Swaps in a nanobody against a Chloroflexota DUF4242 protein

The target is a DUF4242 domain-containing protein from a Chloroflexota bacterium.

Target sequence: MNYYLAEMKLRVDAGSDLSWIRQVLDAACRRVDGASPGLKILSAVHIPDDGRLSCIVTAAGREDVQRLFDIALLPSARVLEVVDV

Starting nanobody, numbered sequentially along the chain: EVQLVESGGGLVQAGGSLRLSCAASGSISNTLLQRWYRQAPGKQRELVASIILQDDKEYVDSVKGRFTISRDNAENTLYLQMNSLKPEDTAVYYCWDVARGYGVREYWGQGTQVTVSS

This is the structural model for those sequences.
Amino acid sequence: MNYYLAEMKLRVDAGSDLSWIRQVLDAACRRVDGASPGLKILSAVHIPDDGRLSCIVTAAGREDVQRLFDIALLPSARVLEVVDV
Amino acid sequence: EVQLVESGGGLVQAGGSLRLSCAASGSISNTLLQRWYRQAPGKQRELVASIILQDDKEYVDSVKGRFTISRDNAENTLYLQMNSLKPEDTAVYYCWDVARGYGVREYWGQGTQVTVSS
Repeated sequence: MNYYLAEMKLRVDAGSDLSWIRQVLDAACRRVDGASPGLKILSAVHIPDDGRLSCIVTAAGREDVQRLFDIALLPSARVLEVVDV
Repeated sequence: EVQLVESGGGLVQAGGSLRLSCAASGSISNTLLQRWYRQAPGKQRELVASIILQDDKEYVDSVKGRFTISRDNAENTLYLQMNSLKPEDTAVYYCWDVARGYGVREYWGQGTQVTVSS
């Protein structure tokens, strides 16, 4: 398993409850479980000043991370392999 | 522009049932998640139930086993079936939808009153 940083633009209204983002991501993880075993979202943060969602994801490959976001109906992400420090 | 409209609220005795409906005034594409919220007088609005990516369902613990969220794709309508109603379920119930367009768009209903008498 490798570590990935995934970033995408995701503008939301100011003051919105953003807990739905995690619900969508968790549901997408359940849907990919058979095809992408071991995929996990380690953290997910929304950066209001930039309107961006940033996730740290463990997965077998970069394709699995992009597939996760496609199933979640979220925008295309910039996906970079990263190392844990 | 697009608005959500709730219906089906009313007065019911404890132990009774109600079915709430939520319809959109127009078309909403790419729905990510739909919810029911409720707000009792003097309290903060609270989450009741969610349907996620048109399939997965989640409930707050206080309504599990009593409430069922569902969707009719043919009528494009969200429902909340409320059984075994209790006085503490008394609130204004709101439907909510979040969908992807240029960014994310949230849609709120205006609310329907549910009153449960003891």

Every structure and effect on binding here is a computer prediction, not a measurement.

Round 1. S50V, L53R, V98F and G103A against the target: predicted to be strongly unfavorable. In the starting design, binder S50 hydrogen-bonds to target Q23, V98 rests on target W20, and CDR2's L53 sits among target V24, R31, A72 and L73. Valine cannot make that hydrogen bond, and arginine puts a positive charge beside target R31. Either could hurt, but the variant has no reliable pose to inspect.

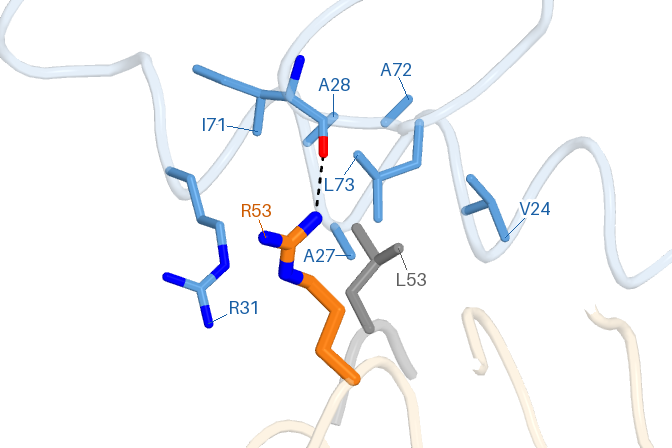
L53R near target V24, R31, A72 and L73, with the old side chain gray, the new one orange and target residues blue. Only one of the repeated predictions is pictured each time, with dashes for its possible hydrogen bonds; only those that persist from model to model count as bonds in the text.

Round 2. Provided E106L is present, the binder's predicted hold on the target loosens. In CDR3, E106 hydrogen-bonds to target S16, whereas leucine only grazes target D13 and S16. This polar patch probably wants a hydrogen-bonding partner.

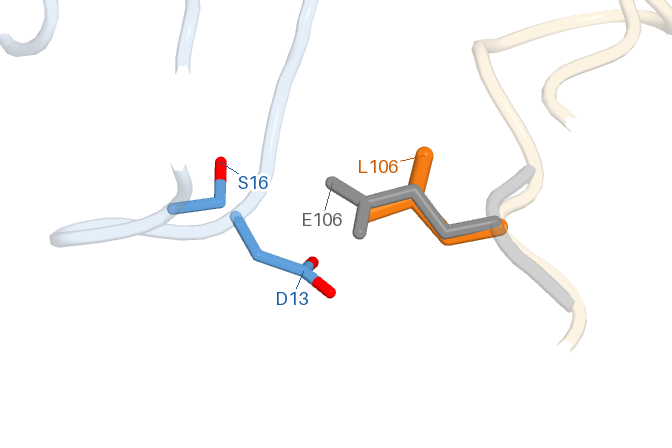
E106L beside target D13 and S16.

Round 3. Following L32I, predicted affinity increases over the incumbent's. This CDR1 residue keeps its contacts with target W20 and L73 and adds V24, so isoleucine's branching seems to suit the hydrophobic patch. Framework Y37 also gains a hydrogen bond to target D17, although binder L33 leaves target V24 and binder R100 loses its bond to the target L73 backbone. L32I carries forward.

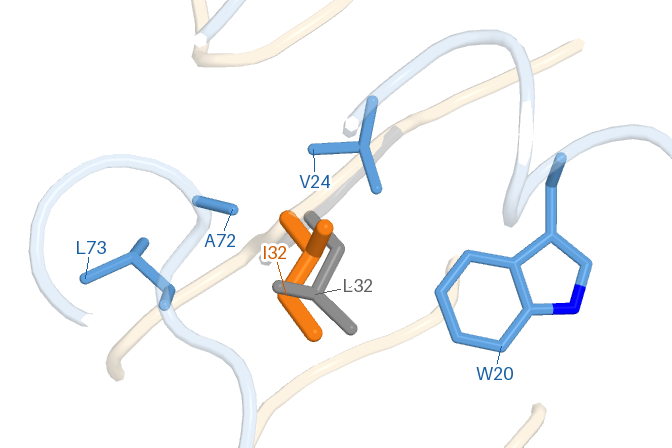
L32I among target W20, V24, A72 and L73.

Round 4. Due to R35H, S50R, L53M and D55F, the modelled interaction is badly undermined. No trustworthy pose emerges, so only the old contacts offer clues. Binder R35 forms a salt bridge with target D17, hydrogen-bonds to S19 and Q23, and lies against W20, a span histidine is probably too short to cover. D55F also removes the charge that pairs with target R31.

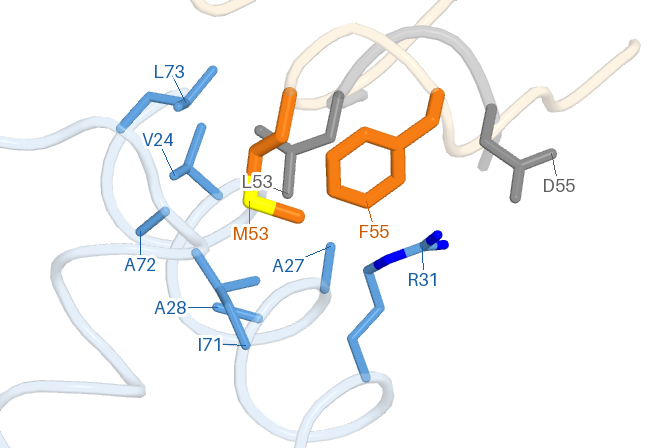
L53M and D55F near target V24, R31, A72 and L73.

Round 5. For R35H, L53D, R100F and V104I, the prediction is strongly unfavorable. Besides shortening binder residue 35, this set puts a carboxylate in L53's largely hydrophobic site. It also replaces R100, which touches target L74 and P75 and bonds to the L74 backbone. The variant's placement is too uncertain to show which matters.

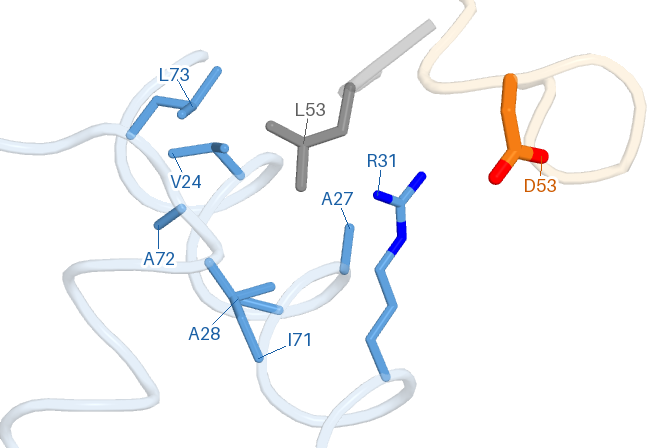
L53D, with the variant laid onto the earlier design's pose, near target V24, R31, A72 and L73.

Round 6. With I32L, L33F, I52L and D56G in place, the binder's hold is expected to loosen sharply. These undo round 3, reshape binder residues lying on target W20, Q23, V24 and A27, and delete D56's salt bridge to target R30. Poorer fit and lost charge pairing are both plausible, but there is no dependable pose to check.

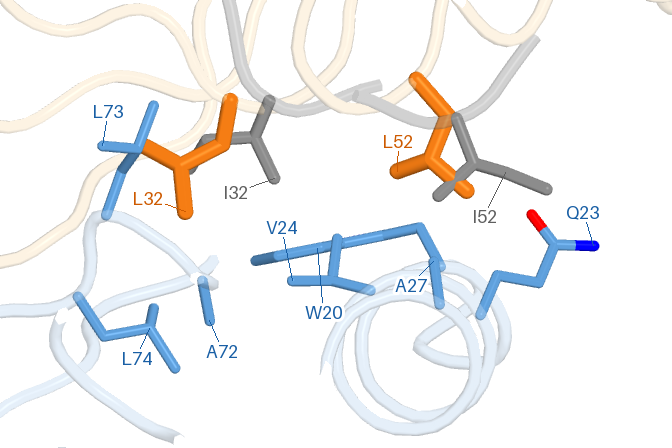
I32L and I52L near target W20, Q23, V24, A27 and L73.

Round 7. After N30I, S50T, L53W and R100G, computed affinity falls far below the incumbent's. Binder T50 still bonds to target Q23, and I30 remains marginal. W53 reaches target A27, A28 and I71, but gives up L73 and the backbone hydrogen bond to R31. Glycine at binder position 100 abandons target L74 and P75. The wider reach of tryptophan apparently fails to cover these losses.

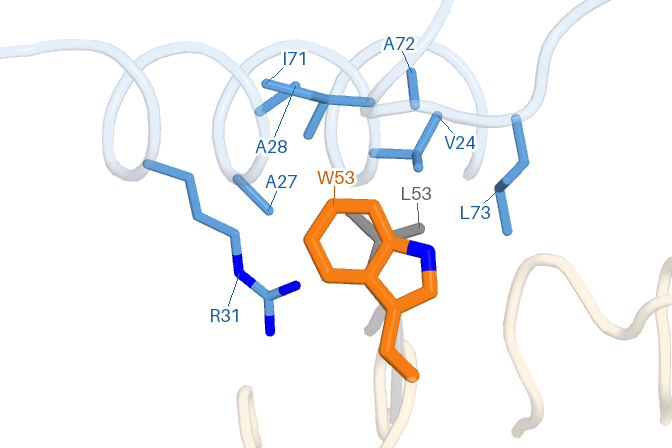
L53W among target V24, A27, A28, R31, I71 and A72.

Round 8. N30V, S50N, D56W and W96I severely weaken the predicted interaction. Binder V30 settles against target L73, and N50 preserves the bond to target Q23. However, W56 merely leans on target R30 where aspartate made a salt bridge, and I96 loses the contact tryptophan had with target W20. The lost charge pair and aromatic contact are the likeliest costs.

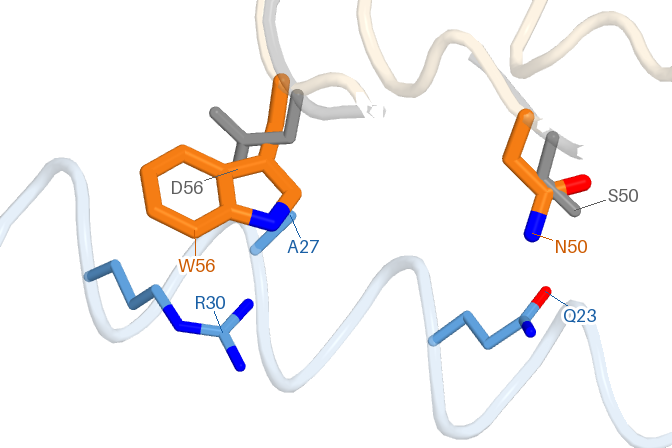
D56W and S50N near target Q23, A27 and R30.

Round 9. I32Y, L33M, E58N and E106Q together: predicted unfavorable. Binder Y32 adds target L74 and a bond to the L73 backbone, M33 keeps leucine's partners, and Q106 removes a like-charge pairing with target D13. Against that, binder N58 no longer reaches target Q23, R35 loses target S19 and W20, and Y37 loses target D17. The new contacts seem not to repay the disruption.

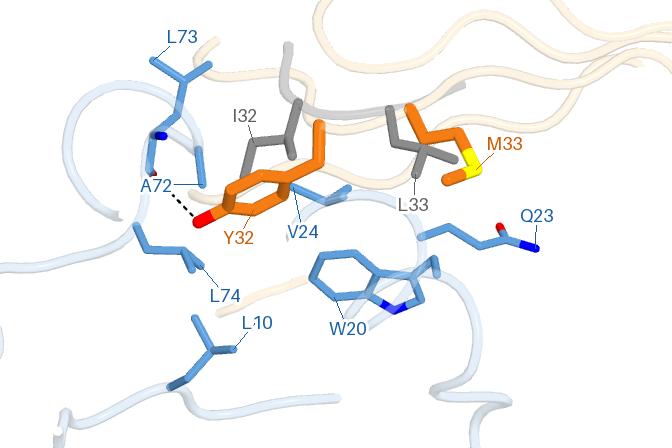
I32Y and L33M near target W20, Q23, V24, L73 and L74.

Round 10. Provided E58N is present on its own, the predicted hold loosens greatly. The CDR2 glutamate hydrogen-bonds to target Q23, which the shorter asparagine hardly reaches. Binder Y37 also loses its bond to target D17, and L33 replaces L53 against target V24. Reach may be what position 58 needs. The drop exceeds round 9's, so the other swaps there may have cushioned it.

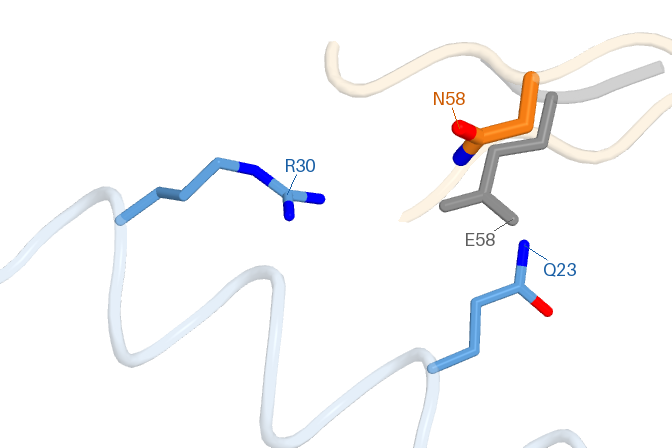
E58N beside target Q23 and R30.

Round 11. Following I32D, L33F, R35F and V98L, expected affinity decreases steeply relative to the incumbent. Binder D32 withdraws from the hydrophobic patch, and F35 keeps target W20 but none of arginine's polar bonds. The binder shifts, with F33 now on target V24, A72 and L73, and L98 on target W20 and V24. Swapping polar and nonpolar roles like this probably mismatches both surfaces.

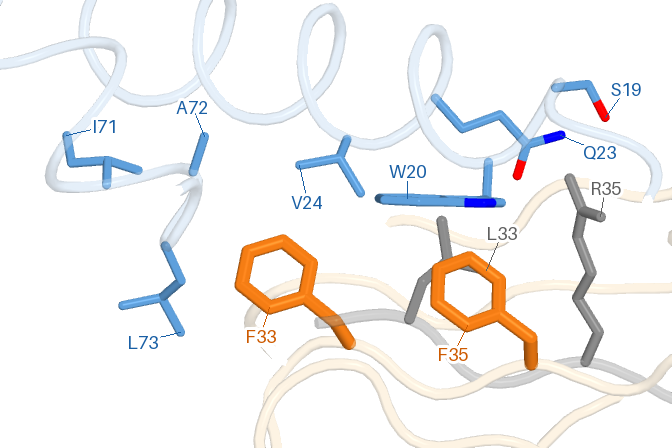
L33F and R35F near target W20, Q23, V24, A72 and L73.

Round 12. Due to T31G, I32M, L33D and V104I, the computed interaction is heavily undermined. Binder L33 lies on target W20 and Q23, where aspartate would likely pay to shed its water. Methionine also replaces the branched I32 chosen in round 3. With no credible pose, these remain suspicions.

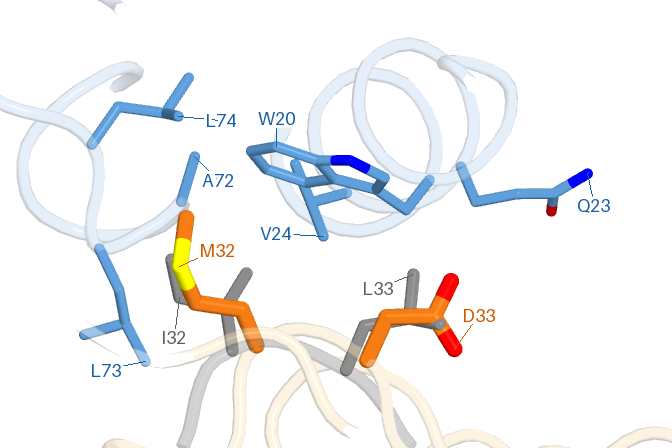
I32M and L33D near target W20, Q23, V24 and L73.

Round 13. L33I, E58Y, V98A and E106Q against the target: predicted favorable. Binder I33 keeps target W20 and trades Q23 for V24, a natural partner for an aliphatic side chain. Y58 lies against target Q23 in place of glutamate's hydrogen bond, so that bond is dispensable in this setting. A98 largely lets go of target W20, while Q106 stays polar without carrying a negative charge near target D13. No swap can be credited alone, and all four carry forward.

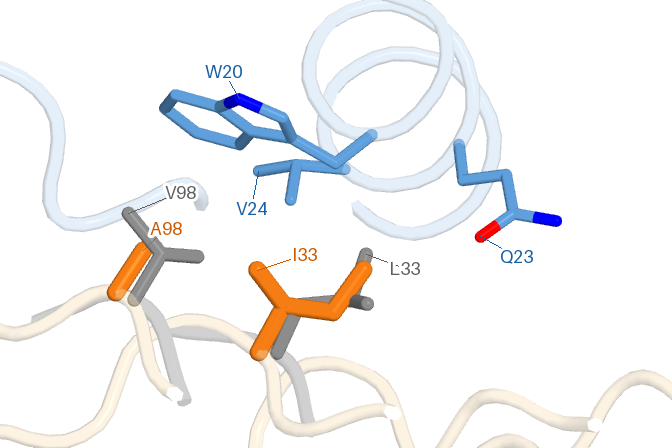
L33I and V98A near target W20, Q23 and V24.

Round 14. With D56E present, the binder's predicted hold stays about the same. Either acid forms a salt bridge with target R30, suggesting that charge matters more than length here. The incumbent keeps D56.

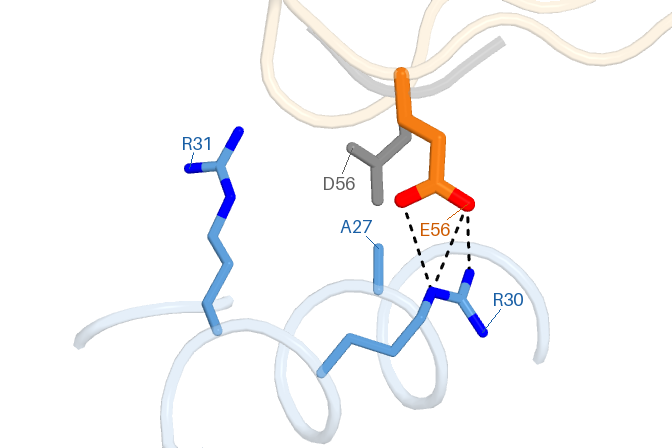
D56E near target A27, R30 and R31.

Round 15. Following T31I, I52V, D56E and A99L, predicted affinity rises above the incumbent's. Binder V52 retains target Q23, V24 and A27, and E56 adds target A27 to its salt bridge. Binder I31 only skims target L73, and L99 has no lasting contact. Elsewhere, binder R100 gains target L73 and Q106 bonds to the target R11 backbone. Since D56E alone was neutral, the gain probably needs at least one other swap, though the contacts do not say which. All four carry forward.

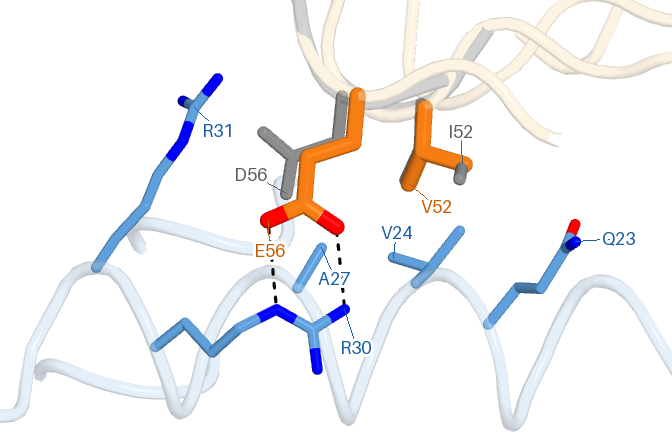
I52V and D56E near target Q23, V24, A27 and R30.

Round 16. Due to I32V, L53Y, E56D and W96Y, the modelled interaction is greatly weakened. Binder V32 stays on the hydrophobic patch, and D56 keeps its salt bridge. Y53 bonds to the target I71 backbone, but loses A28, A72, L73 and the backbone bond to R31. Y96 hydrogen-bonds to target W20 instead of packing against it, and binder V52 loses target Q23 and V24. Poorer nonpolar packing is a plausible cause.

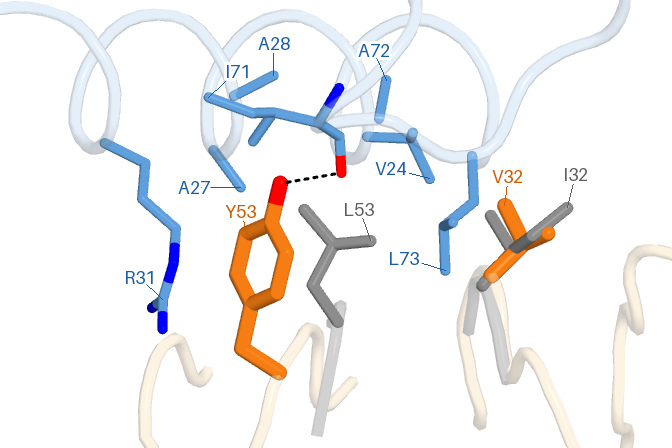
L53Y and I32V near target V24, A27, R31, I71 and L73.

Round 17. For N30L, R35Y, D55E and R100F, the prediction is strongly unfavorable. Binder L30 gains a firmer contact with target L73, and E55 preserves the salt bridge to target R31. Y35 still engages target W20 and Q23, but loses the D17 salt bridge and S19 bond. F100 touches target P75 while giving up L73 and the L74 backbone bond. Aromatic rings seem poor substitutes for these arginines.

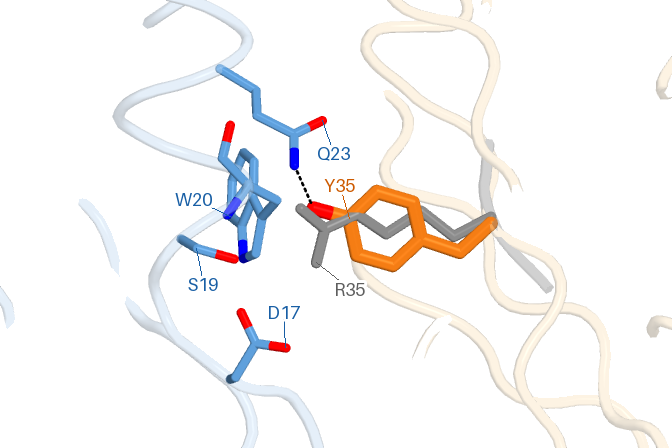
R35Y beside target D17, S19, W20 and Q23.

The best design overall comes from round 15. It carries T31I, L32I, L33I, I52V, D56E, E58Y, V98A, A99L and E106Q, and is predicted to bind far better than the start, with a confidently modelled interface.

Final sequence: EVQLVESGGGLVQAGGSLRLSCAASGSISNIIIQRWYRQAPGKQRELVASIVLQDEKYYVDSVKGRFTISRDNAENTLYLQMNSLKPEDTAVYYCWDALRGYGVRQYWGQGTQVTVSS

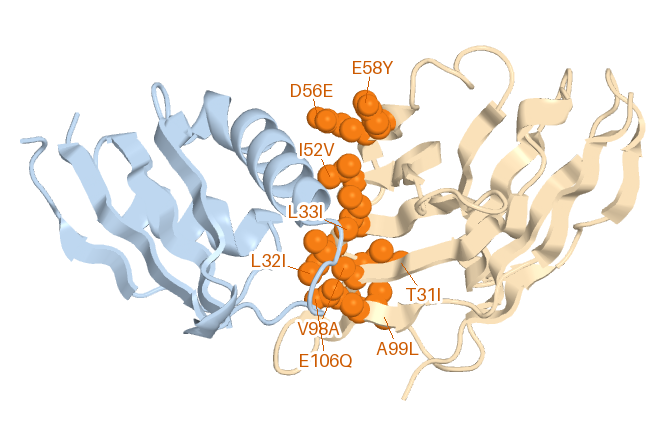
The final complex, with the target pale blue, the binder pale orange and side chains that differ from the start as orange spheres.

The predictions favor compact aliphatic side chains over the target's hydrophobic patch of W20, V24, A27, A72 and L73, supplied by binder I32, I33, V52 and L53. Binder W96 adds an aromatic contact with target W20. Around that patch, they favor matched polar partners: binder R35 and Y37 for target D17, R35 and S50 for target Q23, D55 for target R31, and either acid at binder position 56 for target R30. In CDR3, R100 and Q106 bond to the target backbone at L74 and R11, while V104 rests on target L10 and P75.

The clearest swaps to avoid are E58N and E106L, each predicted to hurt by itself. Every set that replaces binder R35, L53, W96 or R100, or puts aspartate at 32 or 33, also fares much worse. Those swaps never appear alone, so the predictions argue for caution at these positions without establishing what each one costs.